Editing a minibinder against a MarR family regulator

The target was a MarR family transcriptional regulator from Dyadobacter.

Target sequence: MKKDSILTVFFSAIEKDQRLGISHIGLCVTLICLWEKQGFKGPVDAFGKEIMRLSRIASTATYQKLLRQLVQYGYIRYLPSYYKGKASKIFLYLKPSEERGD

Starting binder sequence: MSERELEEYLEAIRRAFRKAKEQAVGLADFLSNVLDPFVFLLASDPNLTEESKERILEFLRELLGKEYGEEEREEIEEYLRIVEKKLQRAIERQ

Predicted structure:
Amino acid sequence: MKKDSILTVFFSAIEKDQRLGISHIGLCVTLICLWEKQGFKGPVDAFGKEIMRLSRIASTATYQKLLRQLVQYGYIRYLPSYYKGKASKIFLYLKPSEERGD
Amino acid sequence: MSERELEEYLEAIRRAFRKAKEQAVGLADFLSNVLDPFVFLLASDPNLTEESKERILEFLRELLGKEYGEEEREEIEEYLRIVEKKLQRAIERQ
Repeated sequence: MKKDSILTVFFSAIEKDQRLGISHIGLCVTLICLWEKQGFKGPVDAFGKEIMRLSRIASTATYQKLLRQLVQYGYIRYLPSYYKGKASKIFLYLKPSEERGD
Repeated sequence: MSERELEEYLEAIRRAFRKAKEQAVGLADFLSNVLDPFVFLLASDPNLTEESKERILEFLRELLGKEYGEEEREEIEEYLRIVEKKLQRAIERQ
């Protein structure tokens, strides 16, 4: 039985989703990269400005819009940090929520 | 990074490129929004080798060269030089 990589599973889901544009893909790739550096354990724990720099998103407003859309579409769960010096936490779902447990 | 793992990353790049073409995304936007994050990932691998670097560059040259014409050639070659420098610096830091 073949085990697919996290990138393979993720791209299988997002390539068919017409709501996602190239900026969503770039942000998701960045999040997966950061998560891999954490050993694929826990949520991504990184500052928003670092994520923006790596994903080449220049505007905070654009970044927050993309995150909100990824939350809305079921690809991530986001726990913002309200304290200076503490990173936000982003949970990645490799596959959109299942409607049924077949 | 194993050879299989590298090929999976390269396939993900190819899938991302196909989606960019379907959405009529220009070369510069694809490079900055998609390829740069992938290059960051690849450059961050502690097991990156000269062989891996050469494979990545060969793949990118083939991918971008077949889909873009002479008008974009100079931009592609400059980008590949930048990628090579980043990957080489990463290998040297190991």

Nothing here was measured in an experiment: all structures and binding effects are computational predictions.

Step 1. The edit R15Q, in the binder's first helix, was predicted to be harmful relative to the starting design, which served as the first parent (the best design so far). It replaced a long, positively charged side chain with a shorter, neutral one. Neither version had a reliable placement on the target, so no particular contact could be blamed. Arg15 stayed.

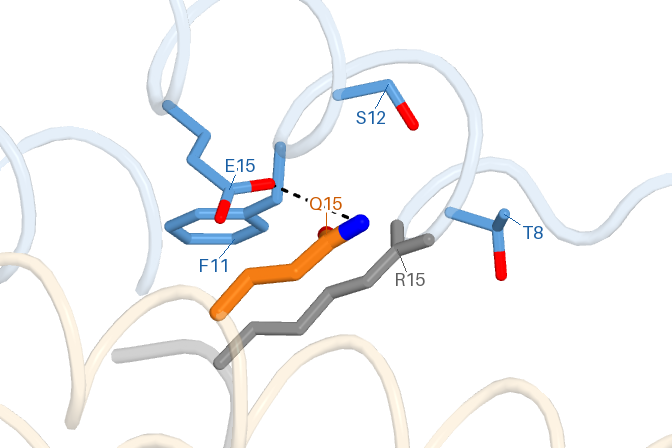
R15Q near target Thr8, Phe11, Ser12 and Glu15, with the old side chain in gray, the new one in orange and target residues in blue. The close-ups each come from a single predicted structure, whose polar contacts are dashed; the discussion ignores those that don't recur across predictions.

Step 2. F38K, in the binder's second helix, was also predicted to be harmful. Putting a charged lysine in place of an aromatic ring may have removed useful nonpolar surface, but the binding position was uncertain both before and after. The parent kept Phe38.

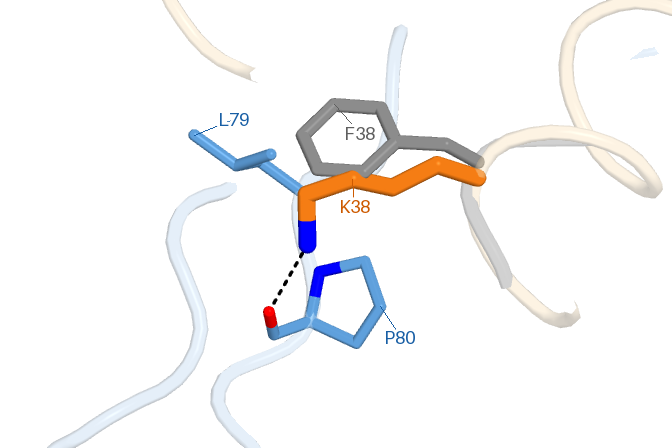
F38K near target Leu79 and Pro80, with the old binder laid onto the new pose.

Step 3. For N33T, in the second helix, the prediction was a harmless change with no real gain. Threonine is polar like asparagine, though branched close to the backbone. The binder still had no settled position in which to compare them, and the edit was not adopted.

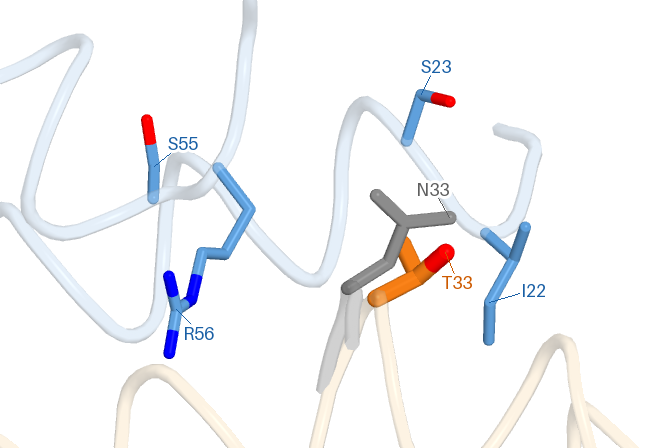
N33T near target Ile22, Ser23, Ser55 and Arg56.

Step 4. Made together in the second helix, S32Y and D36V were predicted to be harmful. One added a bulky ring, and the other traded a negative charge for a nonpolar branch. With the interface still unresolved and the edits paired, the cost could not be assigned to either. Both were dropped.

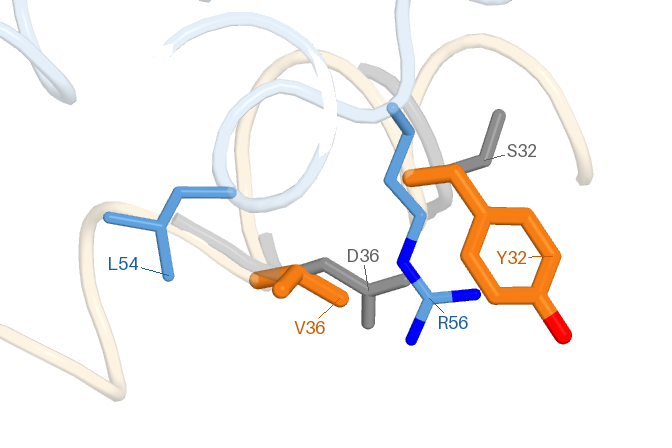
S32Y and D36V near target Leu54 and Arg56.

Step 5. A12E was predicted to be harmful. It placed a longer, negatively charged side chain at a small nonpolar position in the first helix. Such a group is costly to bury, although neither model was certain enough to show whether that happened. The binder retained Ala12.

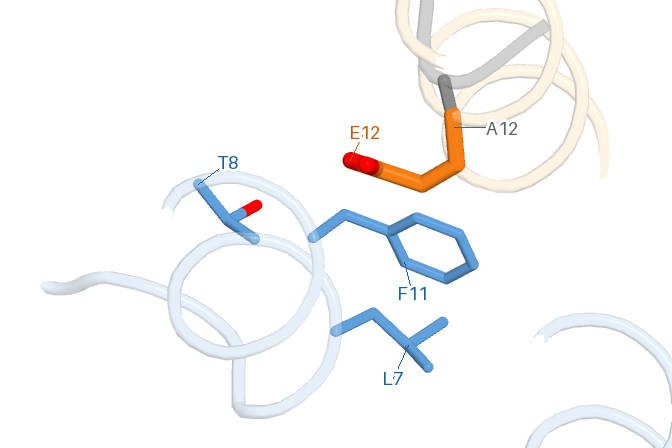
A12E near target Leu7, Thr8 and Phe11.

Step 6. The edit F38I came out as harmless in the prediction, about level with the parent. Unlike lysine in step 2, isoleucine kept this second-helix position hydrophobic, which suggested that nonpolar character mattered more than the ring itself. There was still no dependable pose to confirm this, and Phe38 remained.

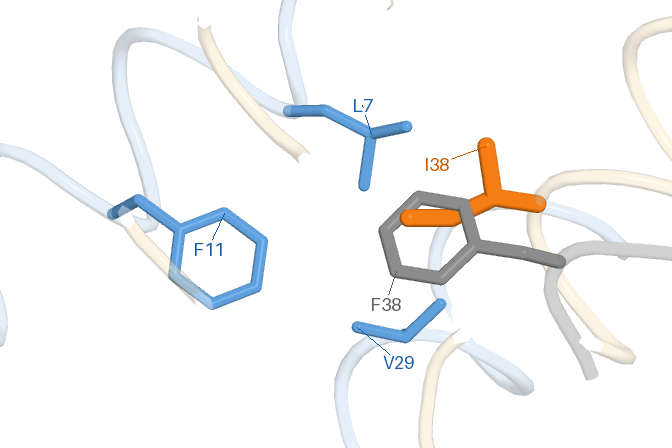
F38I near target Leu7, Phe11 and Val29.

Step 7. N33A and D36G were jointly predicted to be harmless. They stripped polar groups from the second helix, and the glycine would also be expected to loosen it. A design with no well-defined interface may simply have had little to lose. The parent was unchanged.

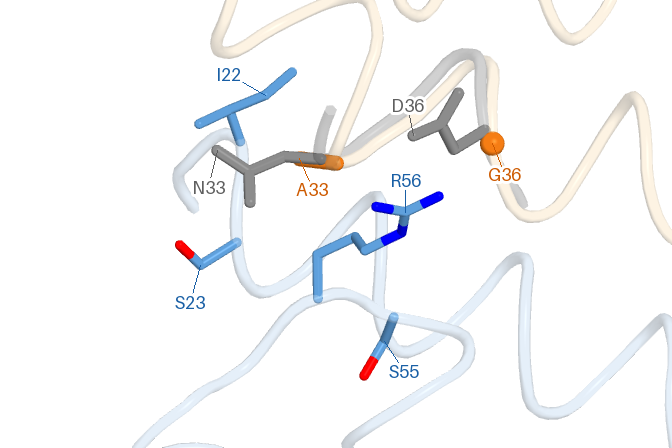
N33A and D36G near target Ile22, Ser23, Ser55 and Arg56.

Step 8. Y9A, in the first helix, was predicted to be helpful by a large margin. The binder now took up a well-defined position on the target, yet Ala9 itself only grazed target Leu7, too little to explain the gain. A plausible inference was that the bulky tyrosine had kept the surrounding surfaces from meeting. This design became the parent.

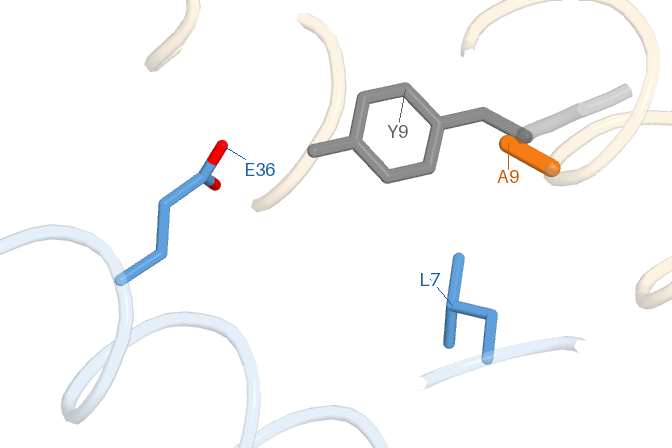
Y9A near target Leu7 and Glu36.

Step 9. The prediction for L41Y, in the second helix, was a helpful one. Leu41 had rested against target Leu7, Val29 and Cys33. Tyr41 gave up Val29 in this model, but kept Leu7 and Cys33 and formed a hydrogen bond to target Glu36. Tyrosine seemed to suit the edge of this hydrophobic patch, with its ring covering nonpolar surface and its hydroxyl able to reach an acidic neighbor. The edit was carried forward.

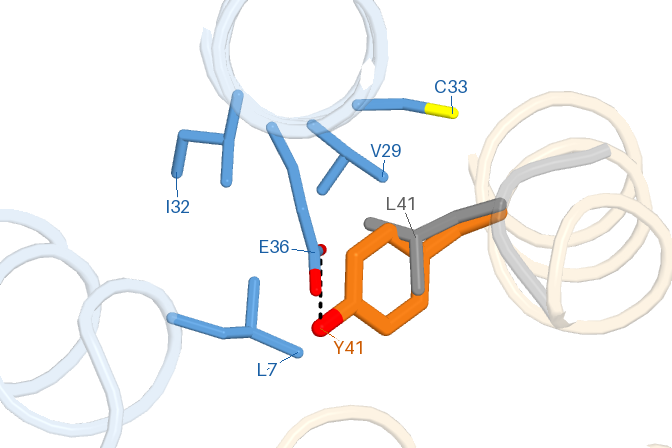
L41Y near target Leu7, Val29, Ile32, Cys33 and Glu36.

Step 10. D29F, also in the second helix, was predicted to be harmful. Asp29 had only brushed target Ile22, whereas Phe29 lay firmly against it. Binder Ala16, Lys19 and Ala20 also gained contacts with target Ile25, Gly21 and Ile22, respectively. However, binder Arg15 and Ala16 lost target Phe11, and binder Asn33 lost target Ile22. The ring may have improved its own contact while shifting the wider fit unfavorably. Asp29 was kept.

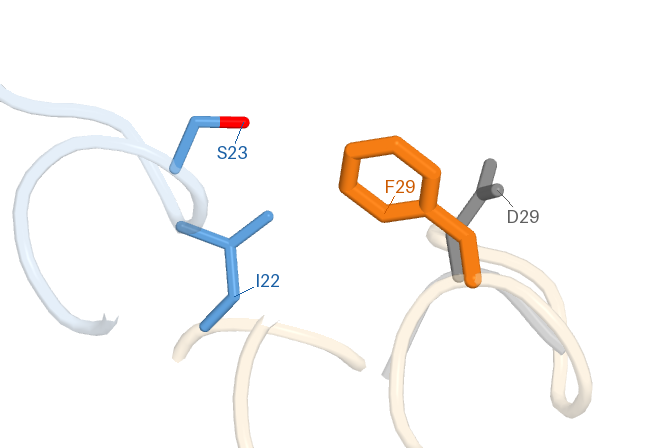
D29F near target Ile22 and Ser23.

Step 11. Changing the second helix by D36Q was predicted to be harmful. Asp36 had formed a salt bridge with target Arg56. Neutral Gln36 still lay against that arginine but could not pair with its charge, and binder Phe40 lost contact with target Lys37. The missing salt bridge was the likeliest cause. Removing this acid had been tolerated in step 7, but that was before the binder had a defined pose. The parent retained Asp36.

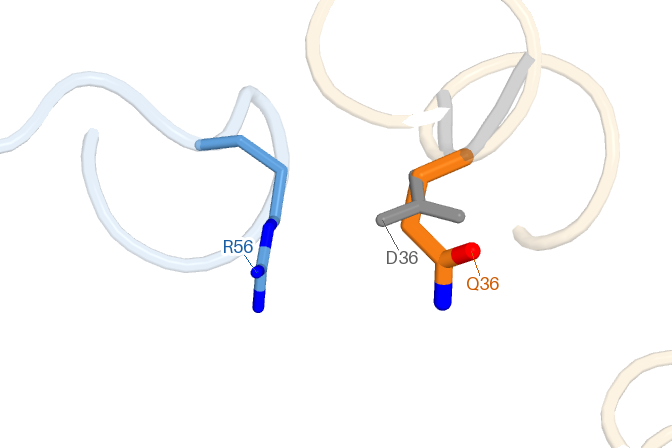
D36Q beside target Arg56.

Step 12. V34A was predicted to be helpful. Both side chains touched target Ile22 from the second helix, so the differences lay elsewhere. Binder Ala16 exchanged target Phe11 for Ile25, and binder Lys19 gained a hydrogen bond to the backbone of target Ile14. Binder Asn33 and Phe40 lost their contacts with target Ile22 and Leu34, respectively. Alanine is smaller than valine and favors helices more strongly, so it may have let the binder settle more comfortably. This became the new parent.

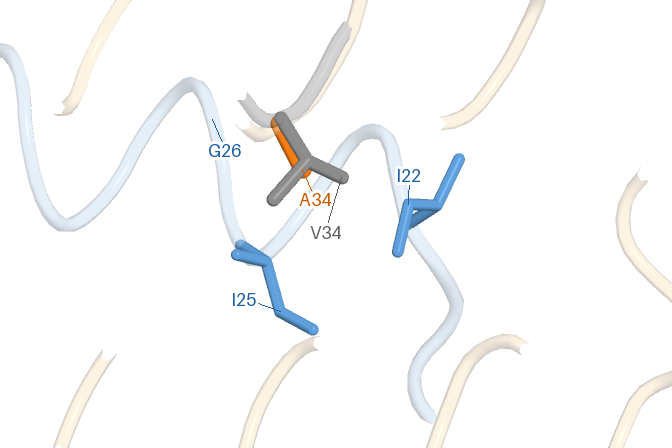
V34A near target Ile22, Ile25 and Gly26.

Step 13. In the first helix, E8H was predicted to be harmful. Glu8 had made a hydrogen bond to target Ser5, whereas His8 came only lightly against target Ser5 and Thr8. Binder Arg15 also lost its hydrogen bond and packing with target Ser12. The flexible glutamate, a good hydrogen-bond acceptor, probably reached the serine more easily than a rigid ring could. Glu8 stayed.

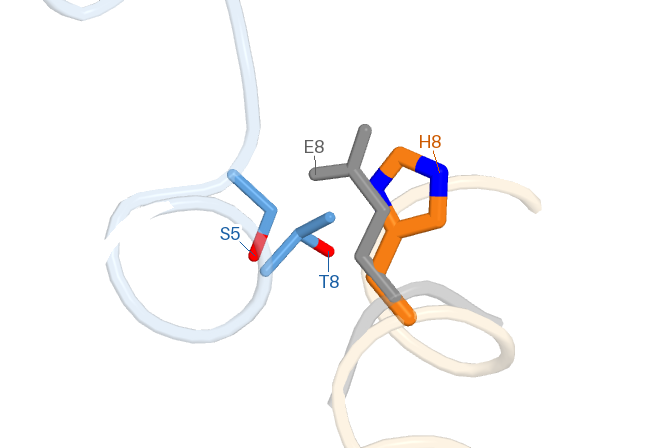
E8H near target Ser5 and Thr8.

Step 14. The pair G26S and S32H was predicted to be harmless, with no clear advantage. Binder position 26, in a loop, had no lasting target contact either way. In the second helix, Ser32 had just skimmed target Arg56, while His32 leaned on it and hydrogen-bonded to its side chain and backbone. Binder Arg4 also gained a salt bridge with target Asp4. These gains may have been offset as binder Arg15 lost packing with target Ser12 and binder Lys19 lost its bond to the target Ile14 backbone. Neither edit was kept.

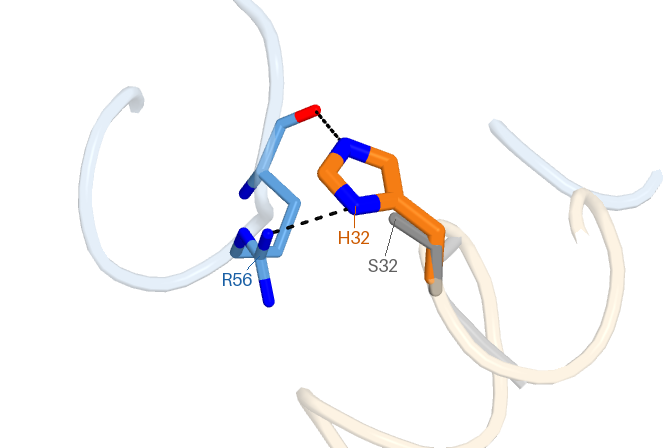
S32H beside target Arg56.

Step 15. Together, A34K and P37I were predicted to be very harmful. In the parent's second helix, Ala34 had touched target Ile22, and Pro37 had nestled against target Gly26, Val29 and Ser55. The variant no longer had a reliable binding position. A long, charged lysine could have crowded the nonpolar contact, while isoleucine changed both side-chain shape and backbone constraints. Their effects could not be separated, and both were discarded.

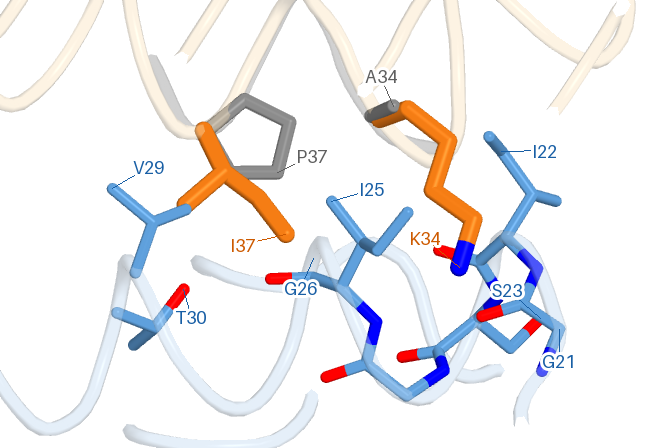
A34K and P37I near target Ile22, Gly26, Val29 and their neighbors, with the variant laid onto the parent's pose.

Step 16. E22R, a charge reversal in the first helix, was predicted to be strongly harmful. Glu22 had made no persistent contact with the target, yet with Arg22 the whole placement became uncertain. The contacts did not explain this loss. The parent stood.

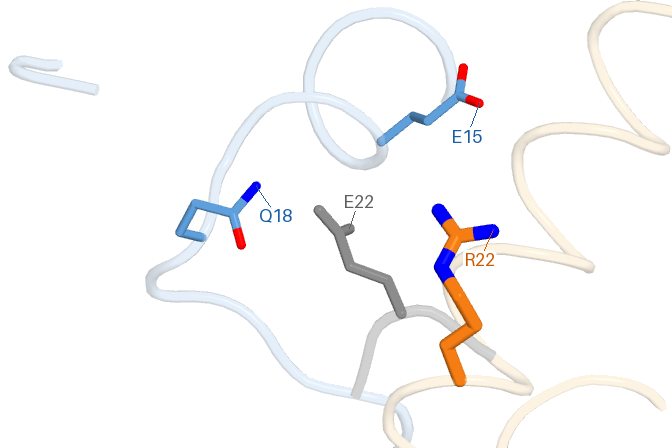
E22R near target Glu15 and Gln18, with the variant laid onto the parent's pose.

Step 17. For A16D, the predicted effect was severely harmful. Ala16, in the first helix, had sat against target Ile25, and the aspartate variant lost its defined pose. A charge pressed onto a hydrophobic surface would shed water without finding a partner, a likely reason for the loss. Aspartate is also less favorable in a helix. Ala16 was retained.

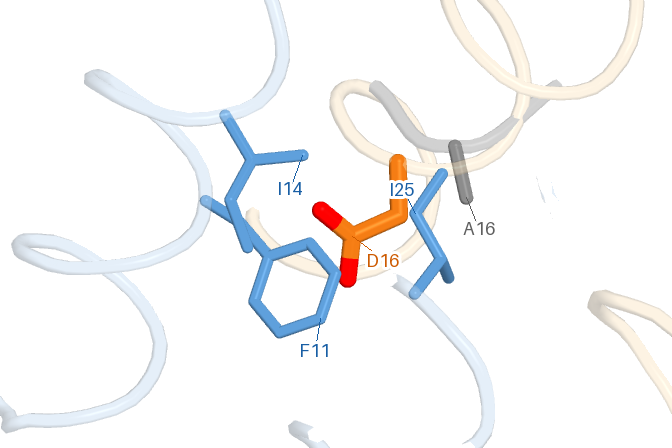
A16D near target Phe11, Ile14 and Ile25, with the variant laid onto the parent's pose.

Step 18. Combining E22R with I82S was predicted to be helpful. Where Glu22 had lacked a regular partner, Arg22 formed a salt bridge with target Glu15 and a hydrogen bond to its backbone. Binder Asn33 regained target Ile22 and made a backbone-to-backbone hydrogen bond with target Gly26. Position 82, in the fourth helix, had no sustained target contact before or after. Since E22R alone had been very harmful, the new salt bridge could not be the whole explanation. Ser82 may have altered the binder's internal packing, but it was never tried alone. Both edits passed into the parent.

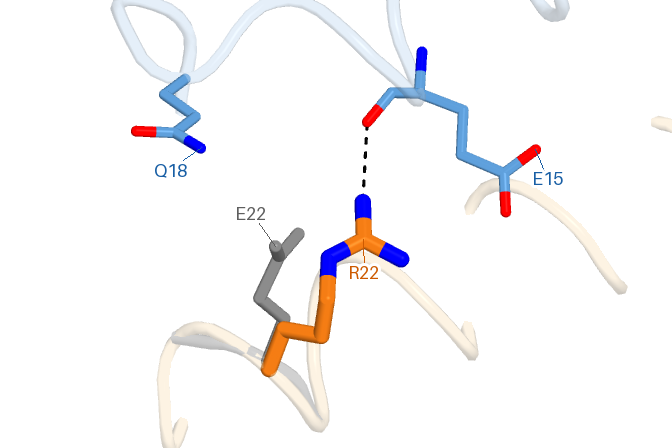
E22R near target Glu15 and Gln18.

Step 19. S32K was predicted to be harmless, leaving the design about level with the parent. Lys32 reached from the second helix to lie against target Arg56, which Ser32 had only grazed. Like charges may have cancelled the benefit, though histidine's closer contact in step 14 had brought no net gain either. Ser32 remained.

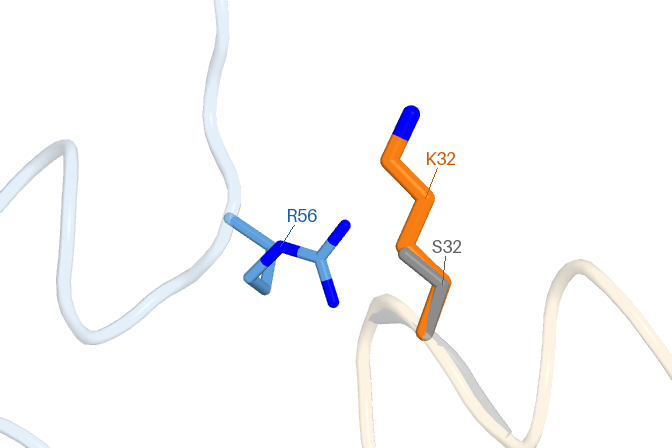
S32K beside target Arg56.

The best design overall came from step 18 and carried Y9A, E22R, V34A, L41Y and I82S. It had a confidently modelled interface and was predicted to bind far better than the starting design.

Final binder sequence: MSERELEEALEAIRRAFRKAKRQAVGLADFLSNALDPFVFYLASDPNLTEESKERILEFLRELLGKEYGEEEREEIEEYLRSVEKKLQRAIERQ

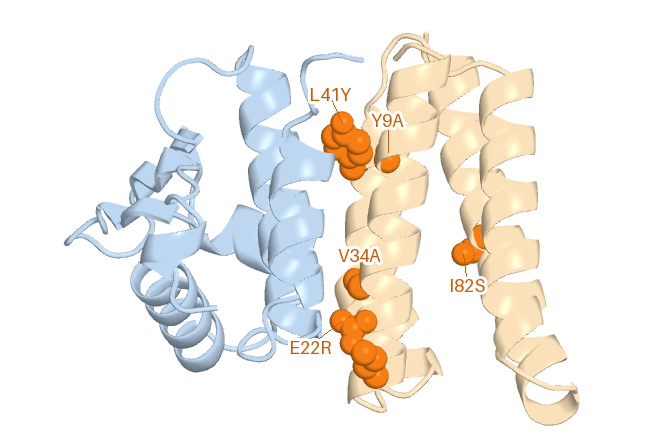
The final complex, with the target in pale blue, the binder in pale orange and side chains that differ from the start as orange spheres.

For this target, the predictions favored a nonpolar center built from the binder's first two helices. Binder Ala12 and Phe38 met target Phe11, Ala16 met Ile25, and Pro37 and Phe38 met Val29. Binder Val25, Phe30, Asn33 and Ala34 gathered around target Ile22. Binder Phe40 covered target Cys33, Lys37 and Leu54, while Tyr41 spanned Leu7, Val29 and Cys33. Small side chains were preferred at binder positions 9, 12, 16 and 34, a hydrophobic one at 38, and a ring with a polar tip at 41.

Around that center, the models favored matched polar partners. Binder Glu8 hydrogen-bonded to target Ser5, Tyr41 did so to Glu36, and Asp36 formed a salt bridge with Arg56. Binder Arg15, Arg18 and Arg22 all paired with target Glu15, although Arg22 was favored only in the company of Ser82. Binder Lys19 hydrogen-bonded to the target backbone at Ile14, Asp17 and Leu20, with Gln23 joining it at Leu20.

The predictions argued against charges at binder positions 12, 16 and 38, bulky rings at 9 and 29, and changing Ala34 and Pro37 together to larger residues. They also disfavored giving up the acids at 8 and 36 or the arginine at 15. Extra contact at position 32 earned nothing, and the largest predicted gain came from making a side chain smaller.